# Changing an antibody Fv against a bacterial DUF5678 domain-containing protein

The target, a DUF5678 domain-containing protein from bacteria: MYKTKFSNDEYFRKNFTELVNKYGGLWIAIAGGKKVMVGPKHMLSEMFKKARKKFPGDTPLISPIPKKEEIQCIL

The starting Fv, with VH and VL each numbered sequentially: VH: QVQLVQSGAEVKKPGASVKVSCKASGYSSSTNYLNWVRQAPGQGLEWMGWIIPVVGFPNYAQKVQGRVTMTADTSTSTAYMDLRSLRSDDTAVYYCARLGWYEEGDKLELRDVWGQGTTVTVSS VL: DIVMTQTPLSLSVTPGQPASISCKSSQSRLDKHGELDFYWYLQKPGQPPQLLIYEVSIRASGVPDRFSGSGSGTDFTLKISRVEAEDVGIYYCMQIYRTRWTFGQGTKVEIK

Modelled complex:
Amino acid sequence: MYKTKFSNDEYFRKNFTELVNKYGGLWIAIAGGKKVMVGPKHMLSEMFKKARKKFPGDTPLISPIPKKEEIQCIL
Amino acid sequence: QVQLVQSGAEVKKPGASVKVSCKASGYSSSTNYLNWVRQAPGQGLEWMGWIIPVVGFPNYAQKVQGRVTMTADTSTSTAYMDLRSLRSDDTAVYYCARLGWYEEGDKLELRDVWGQGTTVTVSS
Amino acid sequence: DIVMTQTPLSLSVTPGQPASISCKSSQSRLDKHGELDFYWYLQKPGQPPQLLIYEVSIRASGVPDRFSGSGSGTDFTLKISRVEAEDVGIYYCMQIYRTRWTFGQGTKVEIK
């Protein structure tokens, strides 16, 4: 298995403010250090499958994206 | 296998503060929220809030807002919950916990991980 | 604020007999997918809580098939088809709404 965990976490960290502003309340699948898909919670299985197909040697990061009003500090 | 290991029991006086640590170990690919939950003796579970460790952003339950600070240090994989102005009704077992989506074969399944709990006793 | 009300609060069961626990949410989860954020937990004596059921009806890994969850809207049920000694503990329903966790008050299950 590829060890791309840090790359996927780094994508989330670097892009967090944009993700909150654009996609707050949705979920994201990250693989290969890239955003693969954003969608509602009921689509997680499809999002996971797409990430595995696009980056078959990577472990996808599946994470919720908070809404802006759910953040209790400055973005 | 992800594990959450918490700091040891604390005895505090009213008005003091307590800082509970929660160290993560093992592999995790999908969890960004770490929740804090407490349980007073003989009582149910009470959610206190969460933090997203990778970015350090928290969300607090209204009952404890203003008295709690949740932080994380990604270099040590450790999160902290600092509760101030302690009262006797803050006596509880404090847990850190996460829900995460993990791959199992070609499927995605939800798993929970809980720390062992940290007993905080607030007494005169 | 969401309130989760469990009934009964306490239950004493002869081994091998069924048990049923109800959980009612004070707010309708009529949004398209709100029911997917409903959970059941078991807290065995001296242990942290552990996940039994997620997404209303899906058993967590390692949970025996004698546990089943069902429900929709505001009404949810956990059933144990045959209660065993290892099932003793406090059962909690839990809902996540806008990332916030809300637990029911708990149902204590004991063996006669």

All structures and outcomes here came from computation, so each verdict reflects a predicted interface and not a measured affinity.

## VH Val55Ile and Asn59Arg

The predicted effect of VH Val55Ile with Asn59Arg was to weaken binding. Val55 had rested against target Arg13 and Phe16, whereas isoleucine touched Phe12 and Phe16. Arginine preserved the asparagine's hydrogen bond to the backbone of target Glu70. Nearby, VH Val54 lost target Phe12, and VH Phe57 lost target Phe16 and Cys73. The added bulk may have unsettled CDR-H2, although neither change was tested alone. The starting design was retained.

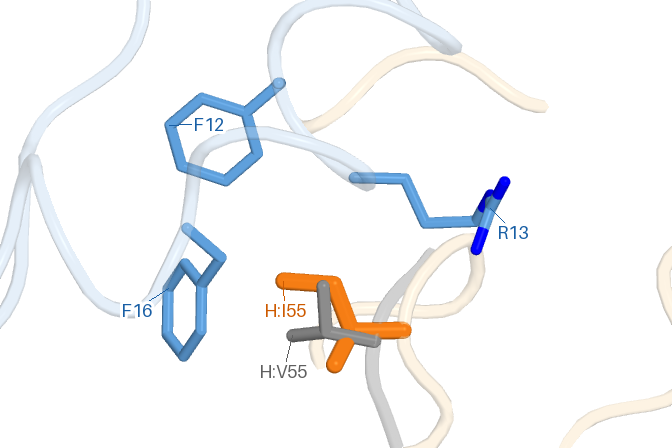
VH Val55Ile, with the old side chain in gray, the new one in orange, and target Phe12, Arg13 and Phe16 in blue. These views use one predicted model apiece and draw its polar contacts as dashes; the description keeps to bonds found in a majority of the models.

## VL His33Thr

For this binder, VL His33Thr was predicted to be roughly neutral. Histidine had packed against target His42 and hydrogen-bonded to it, while the smaller threonine leaned on target Lys41 instead. The new contact may have offset the loss, and the change was not kept.

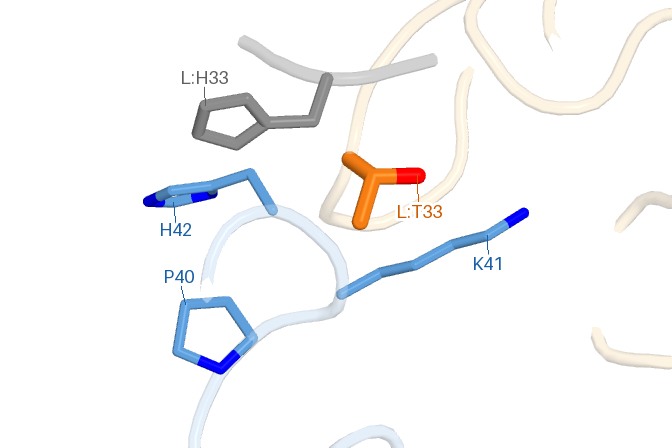
VL His33Thr beside target Pro40, Lys41 and His42.

## VH Leu108Arg

Compared with the best design so far, the VH Leu108Arg variant was predicted to bind less well. This CDR-H3 leucine had covered target Leu44 and Phe48, hydrophobic neighbours on one face of a helix. Arginine still reached Phe48 but traded Leu44 for packing and a hydrogen bond at Ser45. New contacts from VH Tyr33 to the target Pro64 backbone and from VH Trp50 to target Pro66 did not rescue it. The patch probably preferred a nonpolar partner, and leucine stayed.

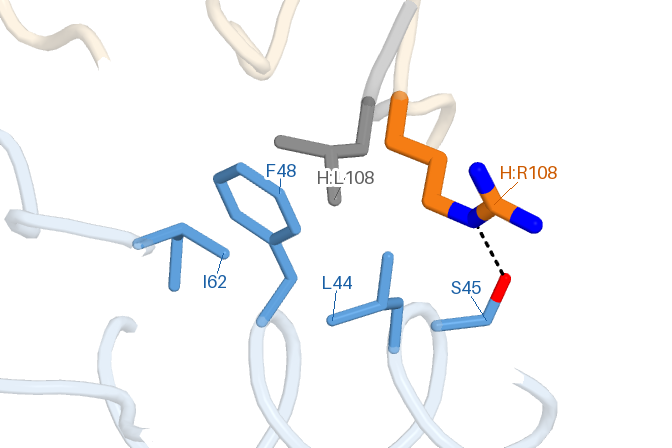
VH Leu108Arg with target Leu44, Ser45, Phe48 and Ile62.

## VH Pro58Thr

With VH Pro58Thr, recognition of the target was expected to continue much as before. The hydrogen bond to target Gln72 survived, plausibly because it joined the two backbones and needed no particular side chain. Proline's packing against target Cys73 disappeared, as did that of VH Val54 against target Phe12, at no clear cost. The change was not adopted.

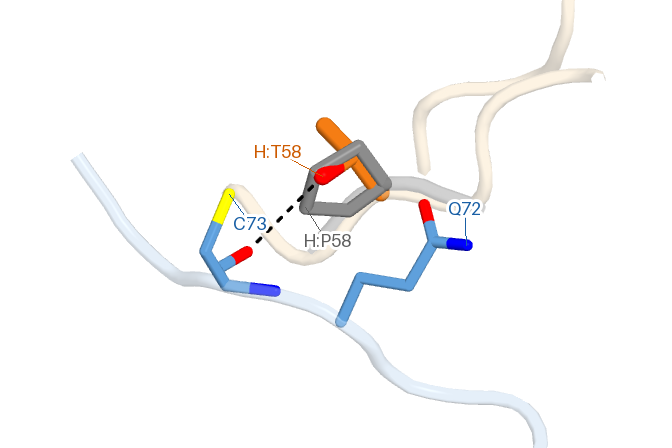
VH Pro58Thr next to target Gln72 and Cys73.

## VH Leu108Gln and VL Asp37Asn

Under VH Leu108Gln and VL Asp37Asn, modelled binding was worse. Glutamine, like arginine before it, touched target Ser45 and Phe48 but let go of Leu44. In VL, replacing the acid with a neutral amide reduced a salt bridge with target Lys41 to a hydrogen bond and packing. Either loss could explain the result, which came despite added packing of VH Trp101 on target Phe48 and VH Glu103 on target Arg52. Both changes were dropped.

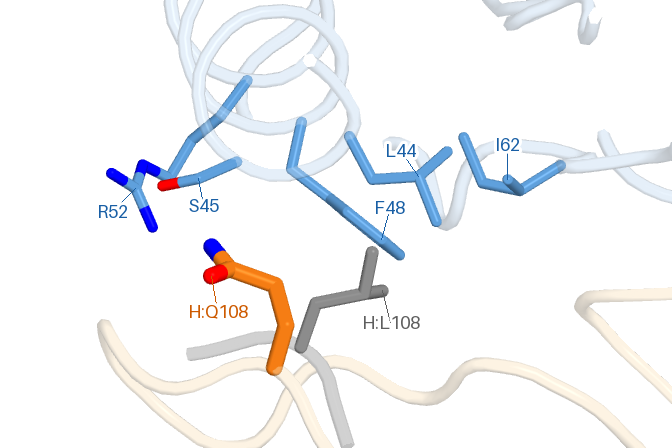
VH Leu108Gln among target Leu44, Ser45, Phe48, Arg52 and Ile62.

## VH Trp101Tyr

With VH Trp101Tyr in place, the binder was predicted to outbind the starting design. Tyrosine retained this CDR-H3 position's packing against target Trp27 and Leu44, and it also lay against Lys41 and hydrogen-bonded to it. An aromatic ring tipped with a hydroxyl seemed to suit a hydrophobic patch bordered by lysine. Elsewhere, VH Trp50 met target Pro66 and VL Leu36 met target Lys41. This variant became the best design so far.

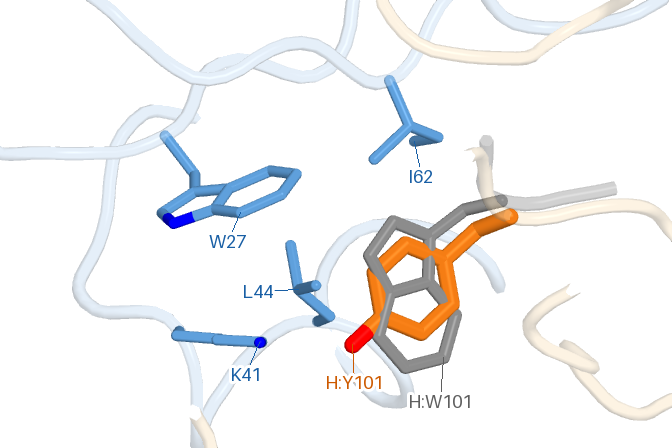
VH Trp101Tyr with target Trp27, Lys41, Leu44 and Ile62.

## VH Glu103Leu and VL His33Tyr

What VH Glu103Leu and VL His33Tyr did to predicted binding was strengthen it. Glutamate had touched target Phe48 and formed a salt bridge with Arg52, and leucine kept only Phe48. The VL tyrosine gave up histidine's hydrogen bond to target His42 but spread across Leu26, Pro40 and His42.

Contacts shifted elsewhere too. VH Ser30 gained a hydrogen bond to target Asp9, and VH Thr31 settled against target Asp9 and Phe12, while VH Ser29, Trp50 and Val54 lost some packing. Broader nonpolar contact may have outweighed the lost polar bonds, but the credit could not be divided. Both changes were carried forward.

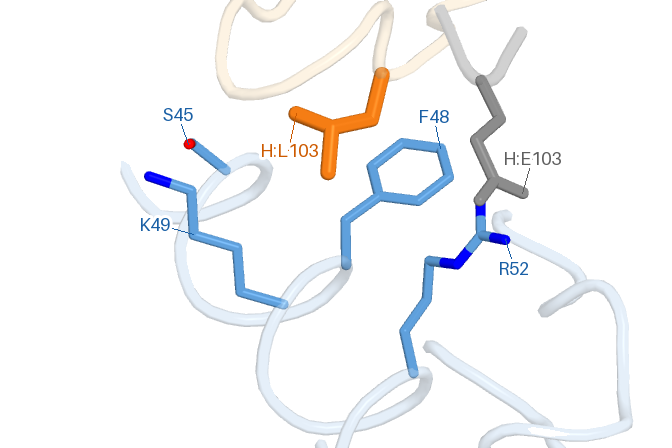
VH Glu103Leu near target Ser45, Phe48, Lys49 and Arg52.

## VH Ser29Tyr and Asn32His

For this binder, VH Ser29Tyr with Asn32His was predicted to hinder binding severely. Ser29 had only grazed target Leu61, and tyrosine found no lasting partner. Histidine exchanged asparagine's packing on target Pro64 for a hydrogen bond to the Ile62 backbone. Target Asp9 lost VH Thr31 and met VH Val54 instead. Larger rings may have distorted CDR-H1, though these contacts hardly explained so large a drop. Neither change was kept.

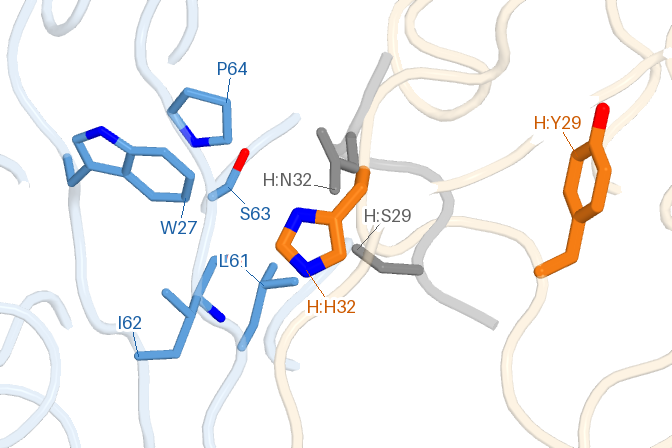
VH Asn32His and Ser29Tyr with target Trp27, Leu61, Ile62, Ser63 and Pro64.

## VH Thr31Ala, Asn32His and Pro58Thr

Set against the best design so far, the variant with VH Thr31Ala, Asn32His and Pro58Thr had poorer computed binding. Alanine still touched target Phe12 and Leu61, but lost threonine's contact with Asp9 and its hydrogen bonding to Ser63. Histidine again left target Pro64, this time only brushing Leu61 and Ile62. VH Thr58 made a backbone hydrogen bond with target Gln72, which proline had by now lost, while VH Phe57 slipped off target Leu75. Because Pro58Thr had earlier been neutral alone, the CDR-H1 changes were the likelier cause. The variant was set aside.

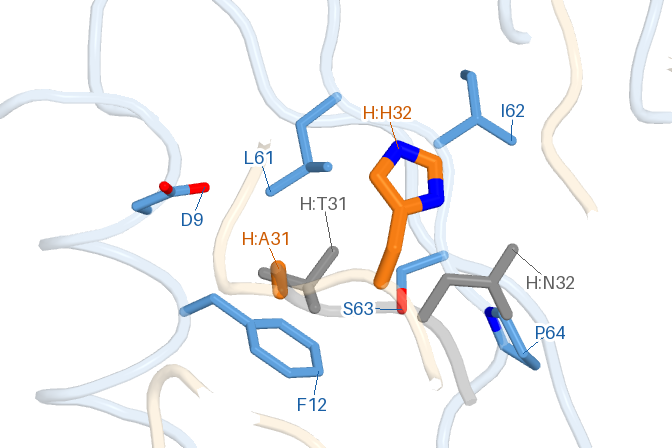
VH Thr31Ala and Asn32His with target Asp9, Phe12 and Leu61 through Pro64.

## VH Leu99Asn and VL Ile96Leu

Recognition of the target was expected to deteriorate with VH Leu99Asn and VL Ile96Leu. Neither position, in CDR-H3 and CDR-L3 respectively, made a stable target contact before or after, so the contacts offered no explanation. An effect on how the loops were supported was one possibility. The original residues remained.

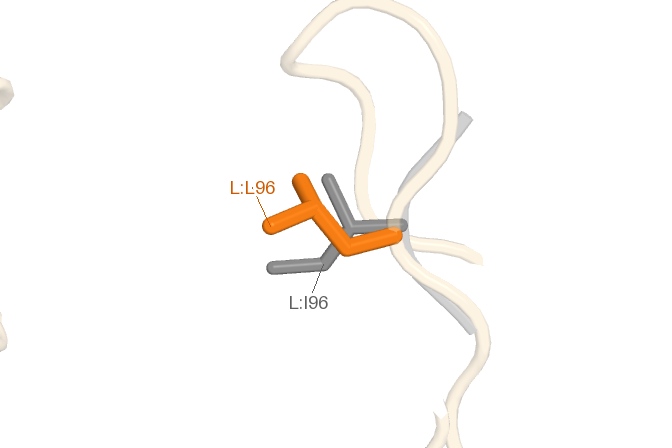
VL Ile96Leu, with no target residue near enough to be drawn.

## VH Phe57Ala and Pro58Thr with VL Glu35Asn

Under VH Phe57Ala, VH Pro58Thr and VL Glu35Asn, predicted binding was better. Alanine held on to target Phe16 and Ile71 but no longer reached Leu75. Where proline had merely skimmed target Ile71 and Gln72, threonine paired backbone to backbone with Gln72 and Cys73. The VL change gave up a hydrogen bond to target His42, while VH Tyr101 regained its bond to target Lys41, which had lapsed. Removing the bulky ring may have helped the backbones align, although no variant isolated that effect. All three changes entered the best design so far.

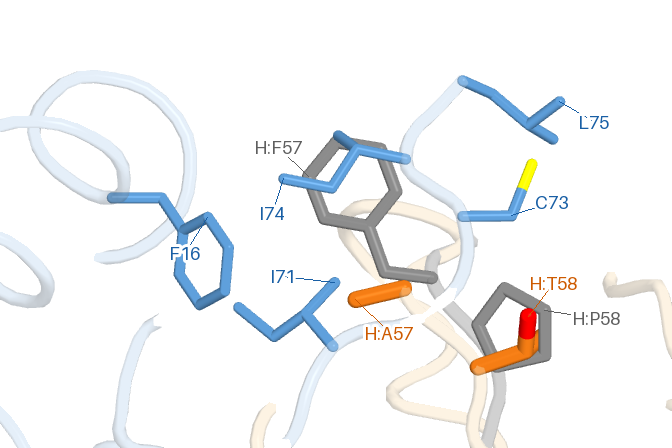
VH Phe57Ala and Pro58Thr beside target Phe16, Ile71, Cys73, Ile74 and Leu75.

## VH Tyr27Trp and Leu103Gln with VL Asn35Tyr

With VH Tyr27Trp, VH Leu103Gln and VL Asn35Tyr in place, the binder roughly matched the best design so far in predicted binding. Tryptophan left target Lys5 and only grazed Met1. Leucine had by now been lying against target Phe48, Lys49 and Arg52, and glutamine swapped Lys49 for Thr59. The new VL tyrosine rested on target His42. VL Tyr39 replaced VH Tyr101 as a hydrogen-bond partner of target Lys41, and VH Leu108 traded target Ser45 for Ile62. These exchanges apparently balanced, and none of the changes was retained.

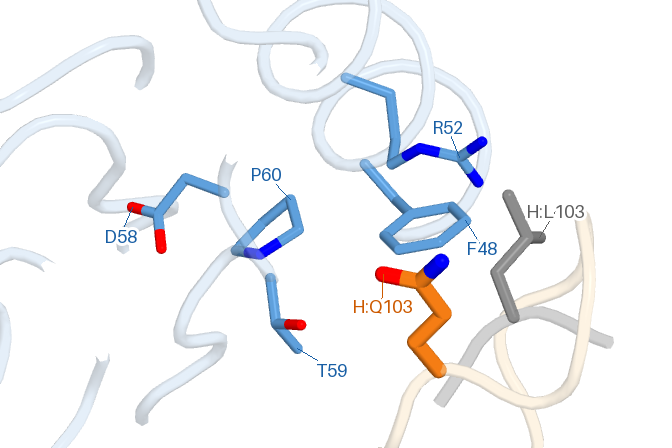
VH Leu103Gln, with the old binder laid onto the new pose, near target Phe48, Arg52, Asp58, Thr59 and Pro60.

## VH Ile52Leu and Tyr101Ile

The computed effect of VH Ile52Leu with Tyr101Ile was to weaken binding greatly. Position 52 moved from target Phe16 and Pro66 to Phe12 and Pro64. Isoleucine at 101 kept target Trp27 and Leu44 but, lacking tyrosine's reach and hydroxyl, lost Lys41 altogether. Despite some new packing elsewhere, VH Ser30 and Thr31 parted from target Asp9, and VH Val54 from target Arg13. Hydrophobicity alone seemed insufficient at one or both positions, and the variant was discarded.

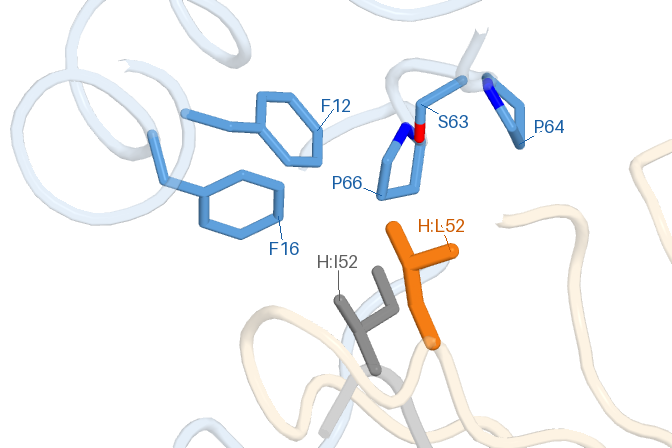
VH Ile52Leu among target Phe12, Phe16, Ser63, Pro64 and Pro66.

## VH Tyr27Asp and Asn59His

For this binder, VH Tyr27Asp with Asn59His was modelled as about neutral. Aspartate abandoned tyrosine's contact with target Lys5. Histidine kept the hydrogen bond to the target Glu70 backbone and packed against Glu70 and Gln72, but lost asparagine's hydrogen bond to Gln72. Both positions seemed fairly tolerant, unless opposing effects cancelled. Neither change was carried forward.

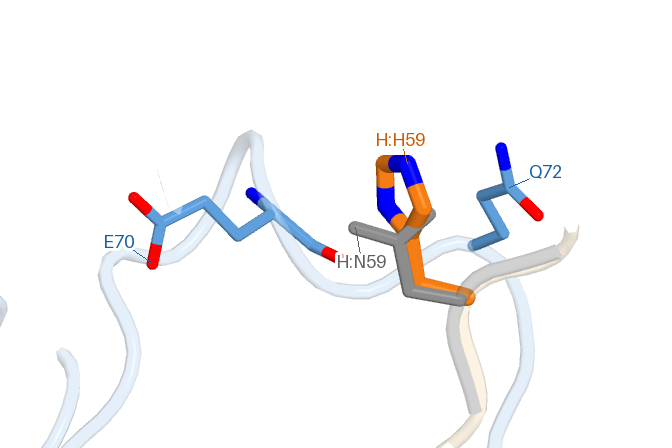
VH Asn59His next to target Glu70 and Gln72.

## VH Gly105Ala and VL Glu55Lys

Compared with the best design so far, the variant with VH Gly105Ala and VL Glu55Lys had about equivalent predicted binding. Glycine had only brushed target Arg52, as glutamate had target Lys41, and neither replacement made a lasting contact. Both probably lay too near the rim of the interface to matter much, even with a charge reversed. The design stayed as it was.

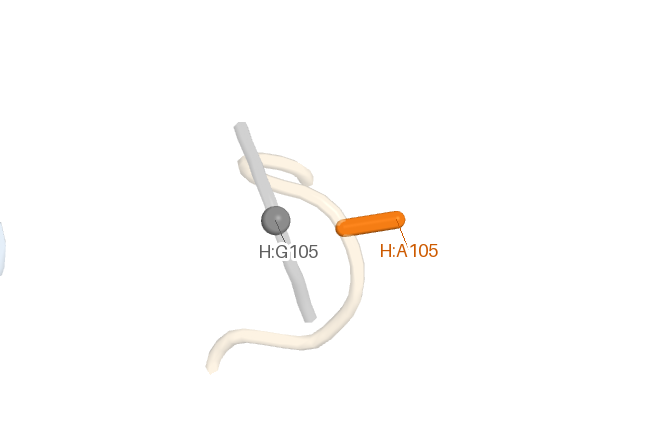
VH Gly105Ala, with no target residue close enough to appear.

## The final design and what this target wants

The overall best design carried VH Phe57Ala, Pro58Thr, Trp101Tyr and Glu103Leu, together with VL His33Tyr and Glu35Asn. It was predicted to bind far better than the starting Fv, and its interface was modelled with confidence.

Its sequences were: VH: QVQLVQSGAEVKKPGASVKVSCKASGYSSSTNYLNWVRQAPGQGLEWMGWIIPVVGATNYAQKVQGRVTMTADTSTSTAYMDLRSLRSDDTAVYYCARLGYYLEGDKLELRDVWGQGTTVTVSS VL: DIVMTQTPLSLSVTPGQPASISCKSSQSRLDKYGNLDFYWYLQKPGQPPQLLIYEVSIRASGVPDRFSGSGSGTDFTLKISRVEAEDVGIYYCMQIYRTRWTFGQGTKVEIK

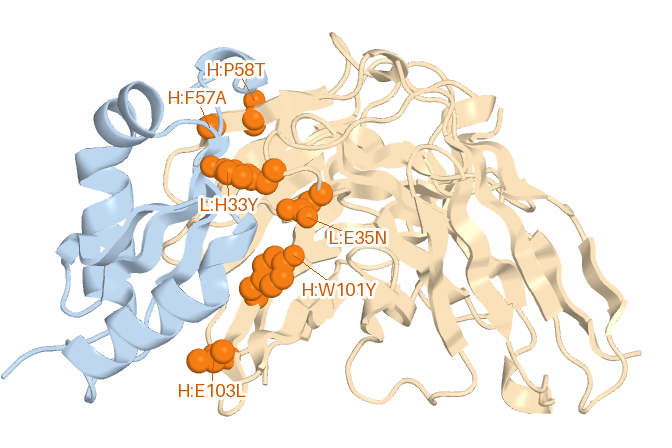
The whole final complex, with the target in pale blue, the binder in pale orange, and side chains that differ from the start as orange spheres.

The predictions favored nonpolar cover for target Trp27, Leu44 and Phe48, with polar partners for Lys41. Tyrosine at VH 101 supplied both, and it was the only change that improved the design when made alone. Leucine at VH 108 was preferred to arginine. Combined changes gave less direct support to aspartate at VL 37, tyrosine at VL 33 over target Pro40 and His42, and an uncharged side chain at VH 103.

In CDR-H2, the favored designs kept Ile52 and Val55 against target Phe16 and combined a small residue at VH 57 with threonine at VH 58, whose backbone paired with target Gln72 and Cys73. In CDR-H1 they kept compact polar residues, with Ser30, Thr31 and Asn32 meeting target Asp9, Ser63 and Pro64 respectively.

The predictions argued against long polar side chains at VH 108. They also disfavored combinations that put rings at VH 29 and 32, enlarged VH 55 and 59, or reshaped VH 52 while removing the ring at VH 101. Finally, they favored leaving the VH Leu99 and VL Ile96 pair intact, even though neither steadily touched the target.